Nanobody mutations at the surface of a DUF234 domain

A glutamate projected from the helical side of the binding site, beside a patch of hydrophobic side chains. It belonged to the target, a DUF234 domain-containing protein from Gammaproteobacteria, and the binder was a nanobody of 126 residues. All structures and changes in binding described here came from computation, not experiment.

Target sequence: MKSGILHALEKSLDRIYNNYPVENEIDFQSVLFGELYKQFPDAIIRFEHRLKSDYQSYARRGSITKNRKSRVDLHLSYASQTIVVELKYFKGSSLEERTDMLADIAKVERIVEAKEANEGFCIHLVKEGIISRLPSEIETKKYEMKVGRWDYNFEIKGIYEVNSTKALCGRSFIVHHIK

Starting nanobody: QVQLQESGGGLVMTGGSLRLSCAVSGRSFSSYSMAWFRQAPGKEREFVSGMTAIFGLTYSADSVKDRFTISRDKTKNTVYLQMNSLKPEDTAVYYCAAGRWLFRSRLTNEKLYDYWGQGTQVTVSS

Co-folded model of the target and the binder:
């Protein structure tokens, strides 16, 4: 069951890597959905799914705090397993974009800790400028930083290797599996 | 540069077991798909078992599935092939290979592997 989900995710990435030149996040989401739906037609798959709690890693500077329930790009329930996926297609390589990548990891960690999902994935399509500015390993660390109009406050509790491969679209995949 | 060194080959009786090791040196091999290939005398080299880089998913040729298991130990930077229920037709030189980001559909294509070990002989006697 869990193995079948990983195979479907891998097949989706294989397709984008070799055969499907995605140009935006919606293209990315669509290919992933198509493969997951084909593999698990009896699963409940939801886009932009609202979770039970607020797992937000950042807020707009100067805004009144909103304790809104967080959303994930993809939520899959099948055979007593729940998986969440955060996806990003980065158009640039700014500090904000690099910080958003790290913030996704922290968000998914909190979702798994809270047991709203059994495991999660961060799947990021990135430009070379992001890769060249990342360490080879993302370490356990608290982040409190102001970037553009955003105040980031989050903690990454795990340790994640940063590995990438260039896809057909000219961007590279970075995948993090949170369990 | 990635360098691969196989070990653990030898002579074993039919029905026996053997574990091959592939020590990986150089850069981290976590971005590499790893595979075992074998070549019997007079035959073409064939895929035995492989492991994808991203999720570590394993795939084996039909002739060895249920008998051979590929695995890795990240702390030792080593890939293994556990070979059980060995048959005389498993006699071959076994090669460890590494290729970047080879997914399931490409694991069996030996032309896509950038790095190869020198091979280790496995001989299965009747």
């Amino acid at each position: 069951m869990k193995s079948g989900i990983l195979h479907a995710l891998e097949k989706s990435l294989d397709r984008i890597y070799n055969n499907y030149p995605v140009e935006n996040e919606i293209d990315f989401q669509s290919v992933l959905f198509g493969e997951l739906y084909k593999q698990f037609p009896d699963a409940i798959i939801r886009f932009e799914h609202r979770l039970k709690s607020d797992y937000q890693s950042y807020a707009r500077r100067g805004s009144i705090t909103k304790n809104r329930k967080s959303r994930v790009d993809l939520h899959l329930s099948y055979a007593s397993q729940t998986i969440v996926v955060e996806l990003k297609y980065f158009k640039g390589s700014s500090l904000e974009e690099r910080t958003d990548m790290l913030a996704d990891i922290a968000k998914v960690e909190r979702i798994v800790e809270a047991k709203e999902a059994n495991e999660g994935f961060c799947i990021h399509l990135v430009k070379e400028g992001i890769i060249s500015r990342l360490p080879s390993e993302i370490e356990t660390k608290k982040y409190e930083m102001k970037v553009g109009r955003w105040d980031y406050n989050f903690e990454i509790k795990g340790i994640y290797e940063v590995n990438s491969t260039k896809a057909l679209c000219g961007r590279s995949f970075i995948v993090h599996h949170i369990k | 540069q990635v360098q691969l060194q196989e070990s653990g080959g030898g002579l074993v009786m039919t029905g026996g077991s053997l574990r091959l090791s592939c020590a990986v040196s150089g850069r981290s091999f976590s971005s590499y798909s790893m595979a075992w290939f074998r070549q019997a005398p007079g035959k073409e080299r064939e895929f035995v078992s492989g492991m994808t880089a991203i999720f570590g998913l394993t795939y084996s040729a039909d002739s060895v599935k249920d008998r051979f298991t590929i695995s890795r130990d990240k702390t030792k930077n080593t890939v293994y092939l556990q070979m059980n229920s060995l048959k005389p037709e498993d006699t071959a030189v076994y090669y460890c290979a590494a290729g970047r980001w080879l997914f399931r559909s490409r694991l069996t294509n030996e032309k896509l592997y950038d790095y190869w070990g020198q091979g280790t002989q496995v001989t299965v006697s009747s």

Both chains were numbered sequentially, without antibody-specific numbering. The target's glutamate, Glu10, shared a helical surface with Leu6, His7, Leu9, Leu13, Asp14, Tyr17 and Asn18. Strands contributed Phe121, Phe173 and Val175, and a loop supplied Glu161, Asn163, Ser164 and Thr165. Initially, the nanobody's CDR1 met this loop, CDR2 lay against the helical surface and strands, and CDR3 reached both helix and loop. Each trial introduced mutations into the best design so far, termed the template.

1. In the starting nanobody, the residues changed by L57V+W101L touched different parts of the target: Leu57 of CDR2 lay against Leu6, His7 and Glu10, and Trp101 of CDR3 against Ser164 and Thr165. Where these mutations were made, predicted affinity climbed, and the variant became the template. Val57 retained the target's His7 and Glu10, while Leu101 had no steady contact. The binder's Arg100 and Arg106 gained hydrogen bonds to Asn163 and Tyr17, respectively, and its Ser30 and Ser31 released Glu161 and Asn163. Smaller side chains may have let the loops settle differently, but neither mutation could be credited alone.

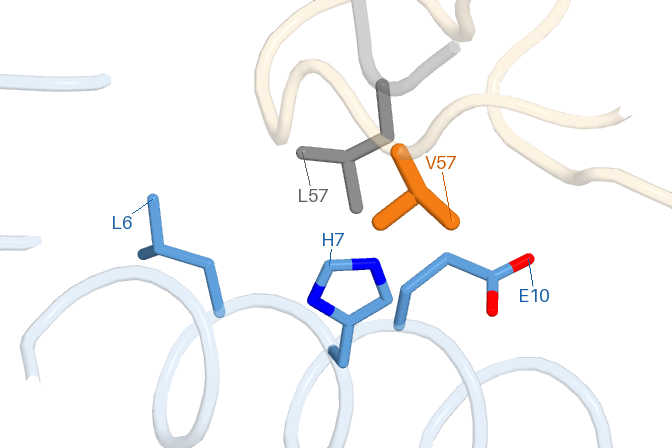
L57V near the target's Leu6, His7 and Glu10, with the old side chain in gray, the new one in orange and target residues in blue. The close-ups each come from a single predicted structure, whose polar contacts are dashed; a bond that most other predictions lack is treated as absent in the text.

2. R106S shortened a CDR3 arginine that packed against the target's Tyr17 and hydrogen-bonded to it. When introduced into the template, it improved predicted binding and was carried forward. Ser106 kept the hydrogen bond without the packing, suggesting that a small polar group sufficed and that a long, flexible cation was an unnecessary cost.

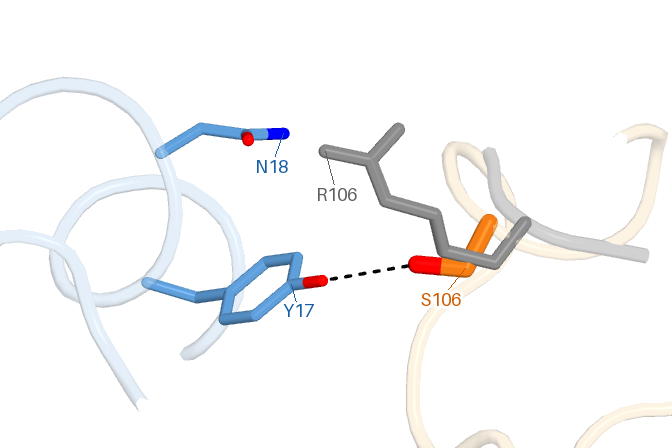
R106S beside the target's Tyr17 and Asn18.

3. L102N+F103Y altered two CDR3 neighbours. Leu102 rested on the target's Thr165, and Phe103 lay among Glu10, Leu13, Asp14, Tyr17, Thr165 and Phe173. The variant lost much of its predicted affinity and was discarded. It could not be placed reliably on the target, so its contacts were unknown. Both mutations added polar groups, which may have been costly to bury against a partly hydrophobic surface.

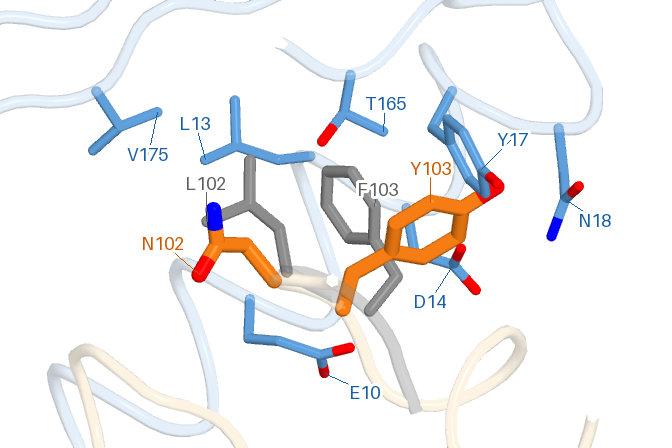
L102N+F103Y laid onto the template's pose, near the target's Glu10, Leu13, Tyr17 and Thr165.

4. I54G+F55P replaced the hydrophobic tip of CDR2, where Ile54 touched the target's Val175 and Phe55 contacted Leu9, Glu10, Leu13 and Phe121. With these mutations, computed affinity fell steeply, and the template was retained. No dependable binding mode emerged. The pair removed considerable nonpolar surface, and glycine and proline could also have reshaped the loop.

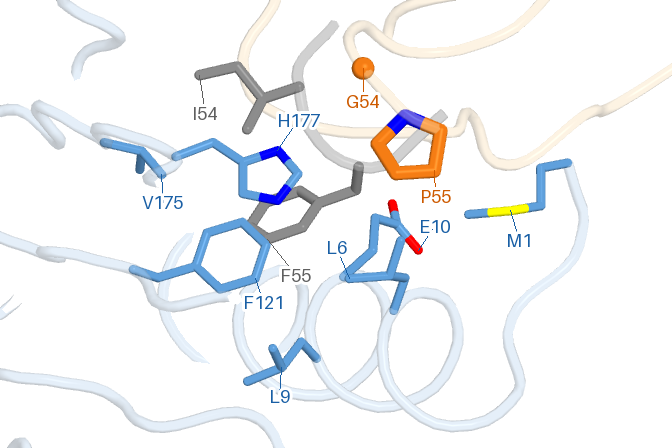
I54G+F55P laid onto the template's pose, near the target's Leu9, Glu10, Phe121 and Val175.

5. V57L+R104Y restored the original leucine in CDR2 and placed a tyrosine in CDR3. Val57 had touched the target's His7 and Glu10, and Arg104 had bonded to Glu10 through its backbone. Together, the mutations impaired predicted binding and were not kept. Both sets of contacts survived, and the binder's Thr52 even gained packing and a hydrogen bond with Glu10. The contacts thus offered no explanation, although losing a positive charge near the target's acidic residues may have mattered.

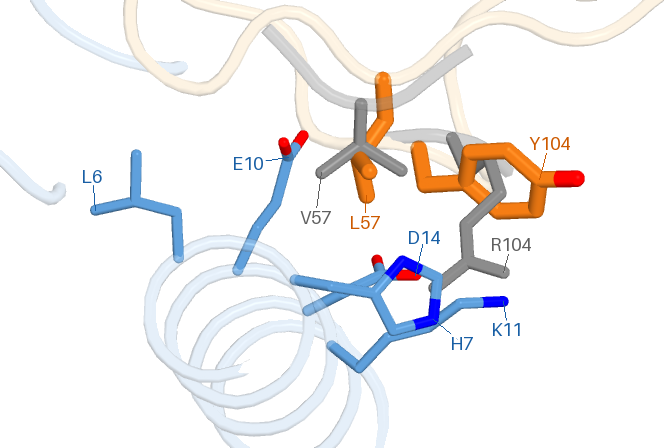
V57L+R104Y near the target's His7, Glu10, Lys11 and Asp14.

6. R104Q+S105A changed the CDR3 arginine whose backbone bonded to the target's Glu10, along with the serine that hydrogen-bonded to Asp14 and Asn18. This variant suffered a large predicted loss of affinity and was set aside. Its position on the target was uncertain. Alanine lacks the hydroxyl for such side-chain bonds, and glutamine, like the earlier tyrosine, lacks arginine's charge, so either mutation could have contributed.

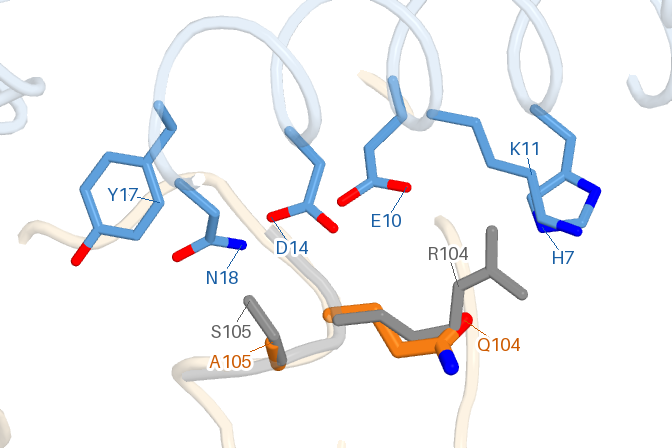
R104Q+S105A near the target's Glu10, Asp14 and Asn18.

7. S31D+F103L combined mutations in CDR1 and CDR3. Ser31 hydrogen-bonded to the target's Glu161, while Phe103 spanned the helical surface, Thr165 and Phe173. Where both were replaced, modelled affinity dropped sharply, leaving the template unchanged. No credible complex was obtained. Aspartate may have been repelled by Glu161, and leucine may have covered the space beneath the former ring poorly.

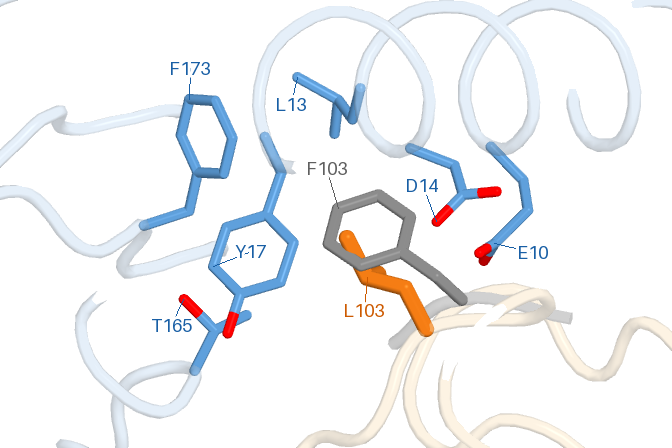
F103L among the target's Glu10, Leu13, Asp14, Tyr17, Thr165 and Phe173.

8. F29L+T52S trimmed Phe29 of CDR1 and Thr52 of CDR2, neither of which had a steady target contact in the template. Once introduced, the pair improved predicted binding, and the variant became the new template. Leu29 still made no steady contact and Ser52 only grazed the target's Glu10, but the binder's Leu101 gained packing against Thr165 and Val175. The benefit was therefore plausibly indirect, arising from a change in how the loops sat.

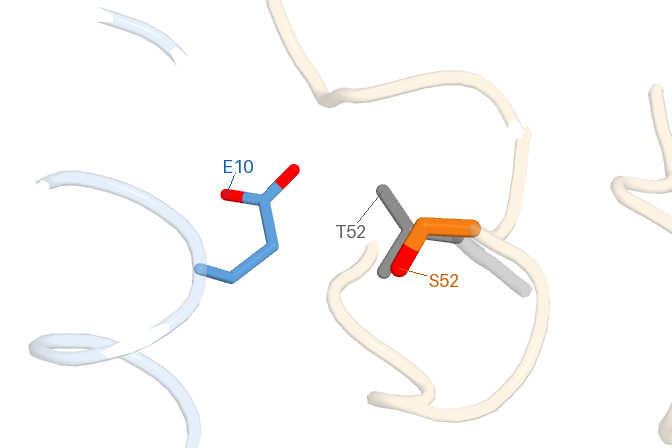
T52S beside the target's Glu10.

9. L101F+L102F enlarged two CDR3 leucines. Leu101 lay against the target's Ser164, Thr165 and Val175, whereas Leu102 merely brushed Glu10. The variant was predicted to lose affinity heavily and was rejected. Phe101 barely reached Ser164, while Phe102 took over the target's loop and strands at Asn163, Ser164, Thr165, Phe173 and Val175. The binder's Arg100 also formed a salt bridge with Glu161. The rings apparently rearranged CDR3, and the new contacts did not compensate.

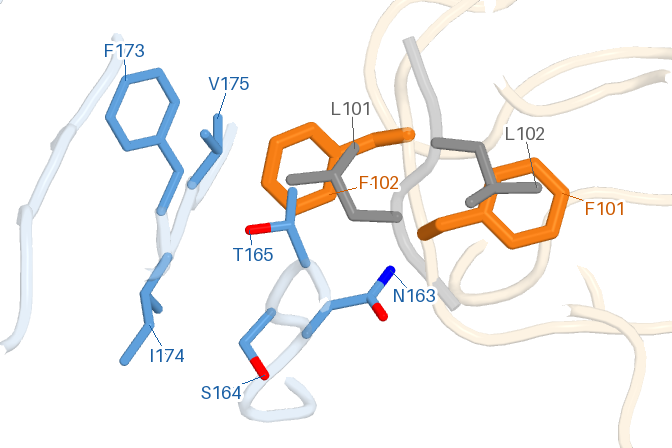
L101F+L102F near the target's Asn163, Ser164, Thr165, Phe173 and Val175.

10. R27G+L101R removed an arginine from CDR1 and added one to CDR3. Arg27 formed a salt bridge with the target's Glu161, and Leu101 touched Ser164, Thr165 and Val175. With this exchange, predicted affinity declined steeply, and the template stood. The variant had no well-defined placement. Loss of the ion pair and introduction of a charge beside a hydrophobic strand residue were both plausible causes.

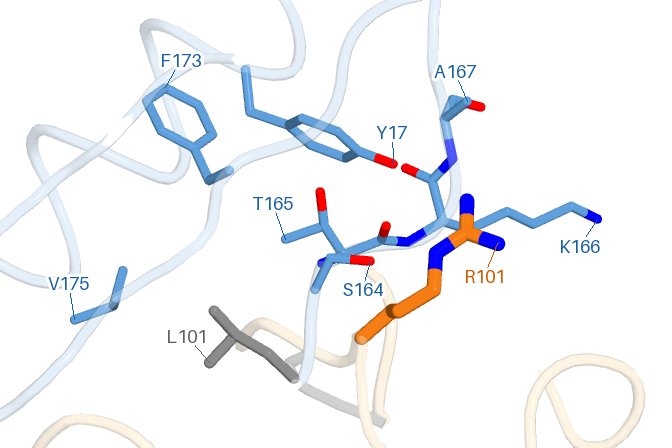
L101R laid onto the template's pose, near the target's Ser164, Thr165, Lys166 and Val175.

11. N109D converted a CDR3 asparagine with no steady target contact into an acid. Introduced alone, it impaired predicted binding and was not adopted. Asp109 likewise made no steady contact, so the interface did not account for the result. A longer-range charge effect or a shift in loop shape remained possible.

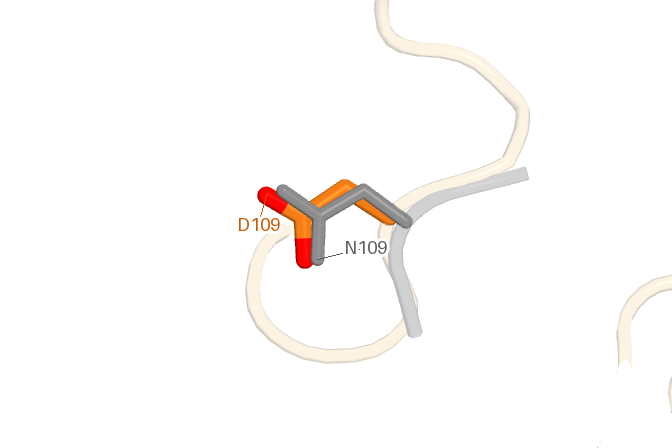
N109D, with no target residue close enough to be drawn.

12. R27H+F55R replaced the binder's salt-bridge partner for Glu161 and the CDR2 ring that contacted the target's Leu9, Glu10, Leu13, Phe121 and Val175. The variant's computed affinity was far lower, and it was dropped. It adopted no trustworthy pose. Histidine is shorter than arginine and mostly uncharged, while arginine at position 55 would have brought a charge into a largely nonpolar patch.

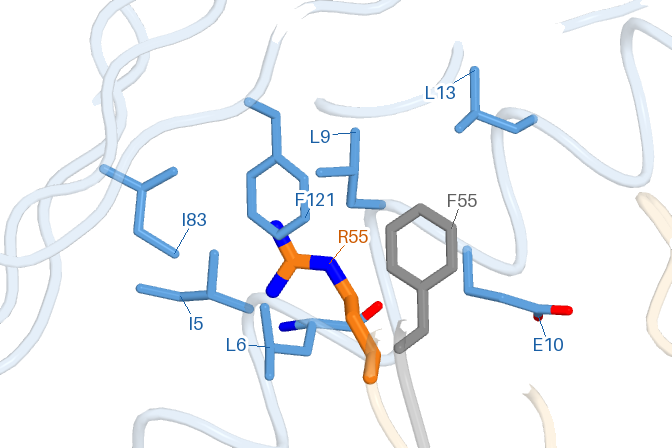
F55R laid onto the template's pose, near the target's Leu9, Glu10, Leu13 and Phe121.

13. L101I+F103H changed the CDR3 leucine on the target's Ser164, Thr165 and Val175, together with the phenylalanine lying between the helical surface and Phe173. Where these mutations were made, predicted affinity fell markedly, and neither was retained. The complex could not be modelled with confidence. The smaller, more polar histidine ring may have suited Leu13 and Phe173 poorly, though isoleucine's different branching could also have interfered.

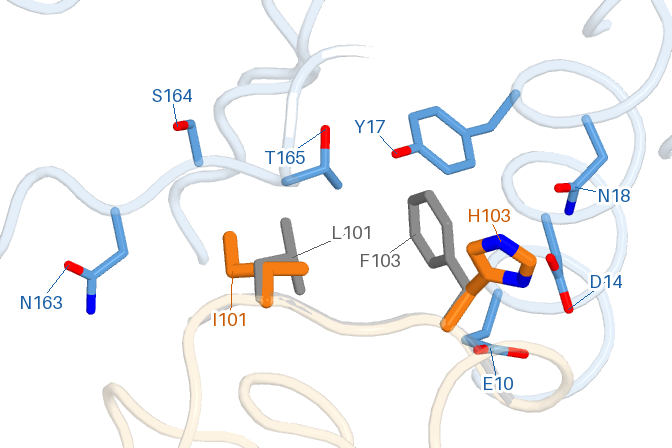
L101I+F103H laid onto the template's pose, near the target's Glu10, Asp14, Tyr17 and Thr165.

14. S31N+V57F enlarged a residue in each of CDR1 and CDR2. Ser31 packed against and hydrogen-bonded to the target's Glu161, with its backbone bonded to Asn163, and Val57 touched His7 and Glu10. In the template, the pair weakened predicted binding and was not carried forward. Asn31 lost only the hydrogen bond to Glu161, Phe57 kept His7 but lost Glu10, and the binder's Arg104 gained a hydrogen bond to His7. Both positions may have been better served by compact side chains.

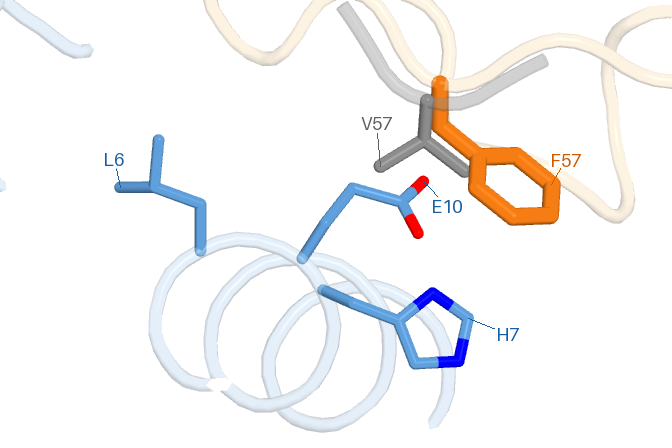
V57F near the target's Leu6, His7 and Glu10.

15. S28T+F103Y added a methyl group to a CDR1 serine that scarcely touched the target's Glu161, and a hydroxyl to the CDR3 ring nestled against Leu13, Tyr17, Phe173 and their neighbours. The variant lost a great deal of predicted affinity and was discarded. Again, no reliable pose was found. Because F103Y had met the same outcome with a different partner in trial 3, its hydroxyl was the likelier cause, although it was not tested alone.

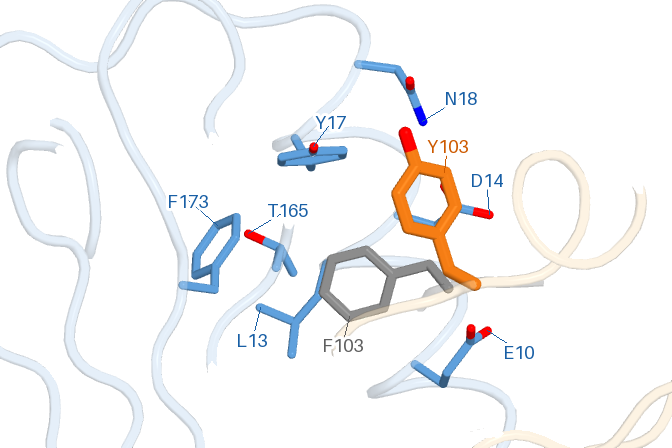
F103Y laid onto the template's pose, among the target's Leu13, Asp14, Tyr17, Thr165 and Phe173.

16. S31G+L101I removed the CDR1 side chain bonded to the target's Glu161 and moved the branch point of the CDR3 leucine on Ser164, Thr165 and Val175. When introduced together, the mutations greatly impaired predicted binding, and the template was kept. Gly31 held Glu161 only through its backbone, and Ile101 had no steady contact. Elsewhere in the binder, Arg27 stopped packing against Glu161, Leu102 moved onto Thr165 and Phe173, and Arg100 bonded to the backbone of Val162. As in trial 9, Leu101's contacts were surrendered while its neighbour gained others, suggesting a less favourable arrangement of CDR3.

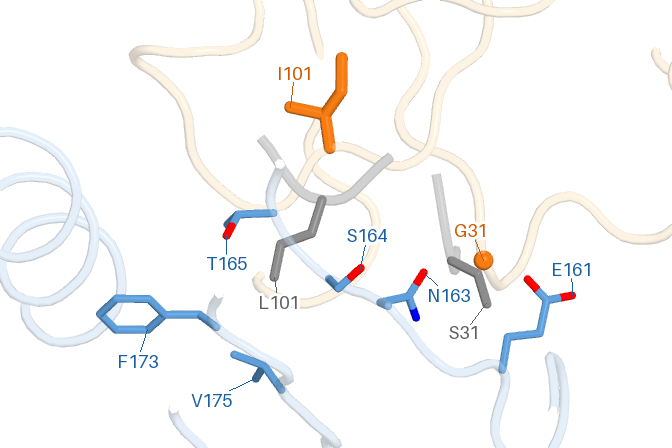
S31G+L101I near the target's Glu161, Asn163, Ser164, Thr165 and Val175.

The best design was the template established in trial 8, carrying F29L+T52S+L57V+W101L+R106S. Its predicted binding was far better than that of the starting nanobody, and its interface was modelled with moderate confidence.

Final nanobody: QVQLQESGGGLVMTGGSLRLSCAVSGRSLSSYSMAWFRQAPGKEREFVSGMSAIFGVTYSADSVKDRFTISRDKTKNTVYLQMNSLKPEDTAVYYCAAGRLLFRSSLTNEKLYDYWGQGTQVTVSS

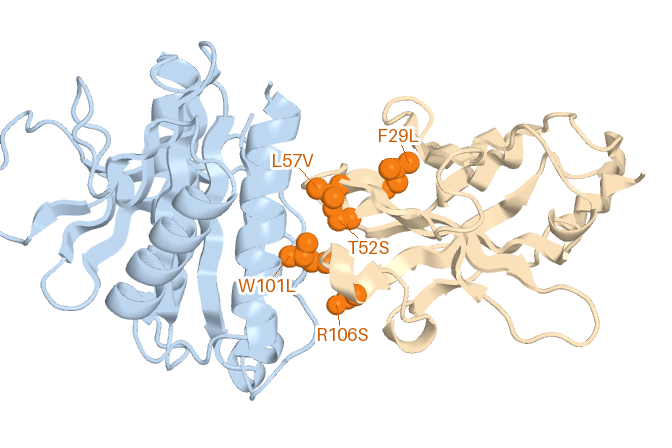
The final complex, with the target in pale blue, the binder in pale orange and side chains differing from the start as orange spheres.

The predictions favoured a hydrophobic centre with polar contacts at its edges, although paired mutations left most individual contributions inferred. In the binder, Phe55 covered the target's Leu9, Leu13 and Phe121, Ile54 met Val175 and His177, and Phe103 bridged the helical surface and Phe173. Leucine at position 101 suited Ser164, Thr165 and Val175, and a compact valine at 57 suited His7 and Glu10. Around this centre, the binder's Arg27 and Ser31 engaged Glu161, Arg100 bonded to Ser164, the backbone of Arg104 held Glu10, and Ser105 bonded to Asp14 and Asn18. Smaller side chains at positions 29, 52 and 106 accompanied predicted gains. The predictions argued against replacing either Phe55 or Phe103, even conservatively in the latter case, placing aromatic rings at both 101 and 102, introducing acids at 31 or 109, or removing the arginines and serines that faced the target's acidic residues.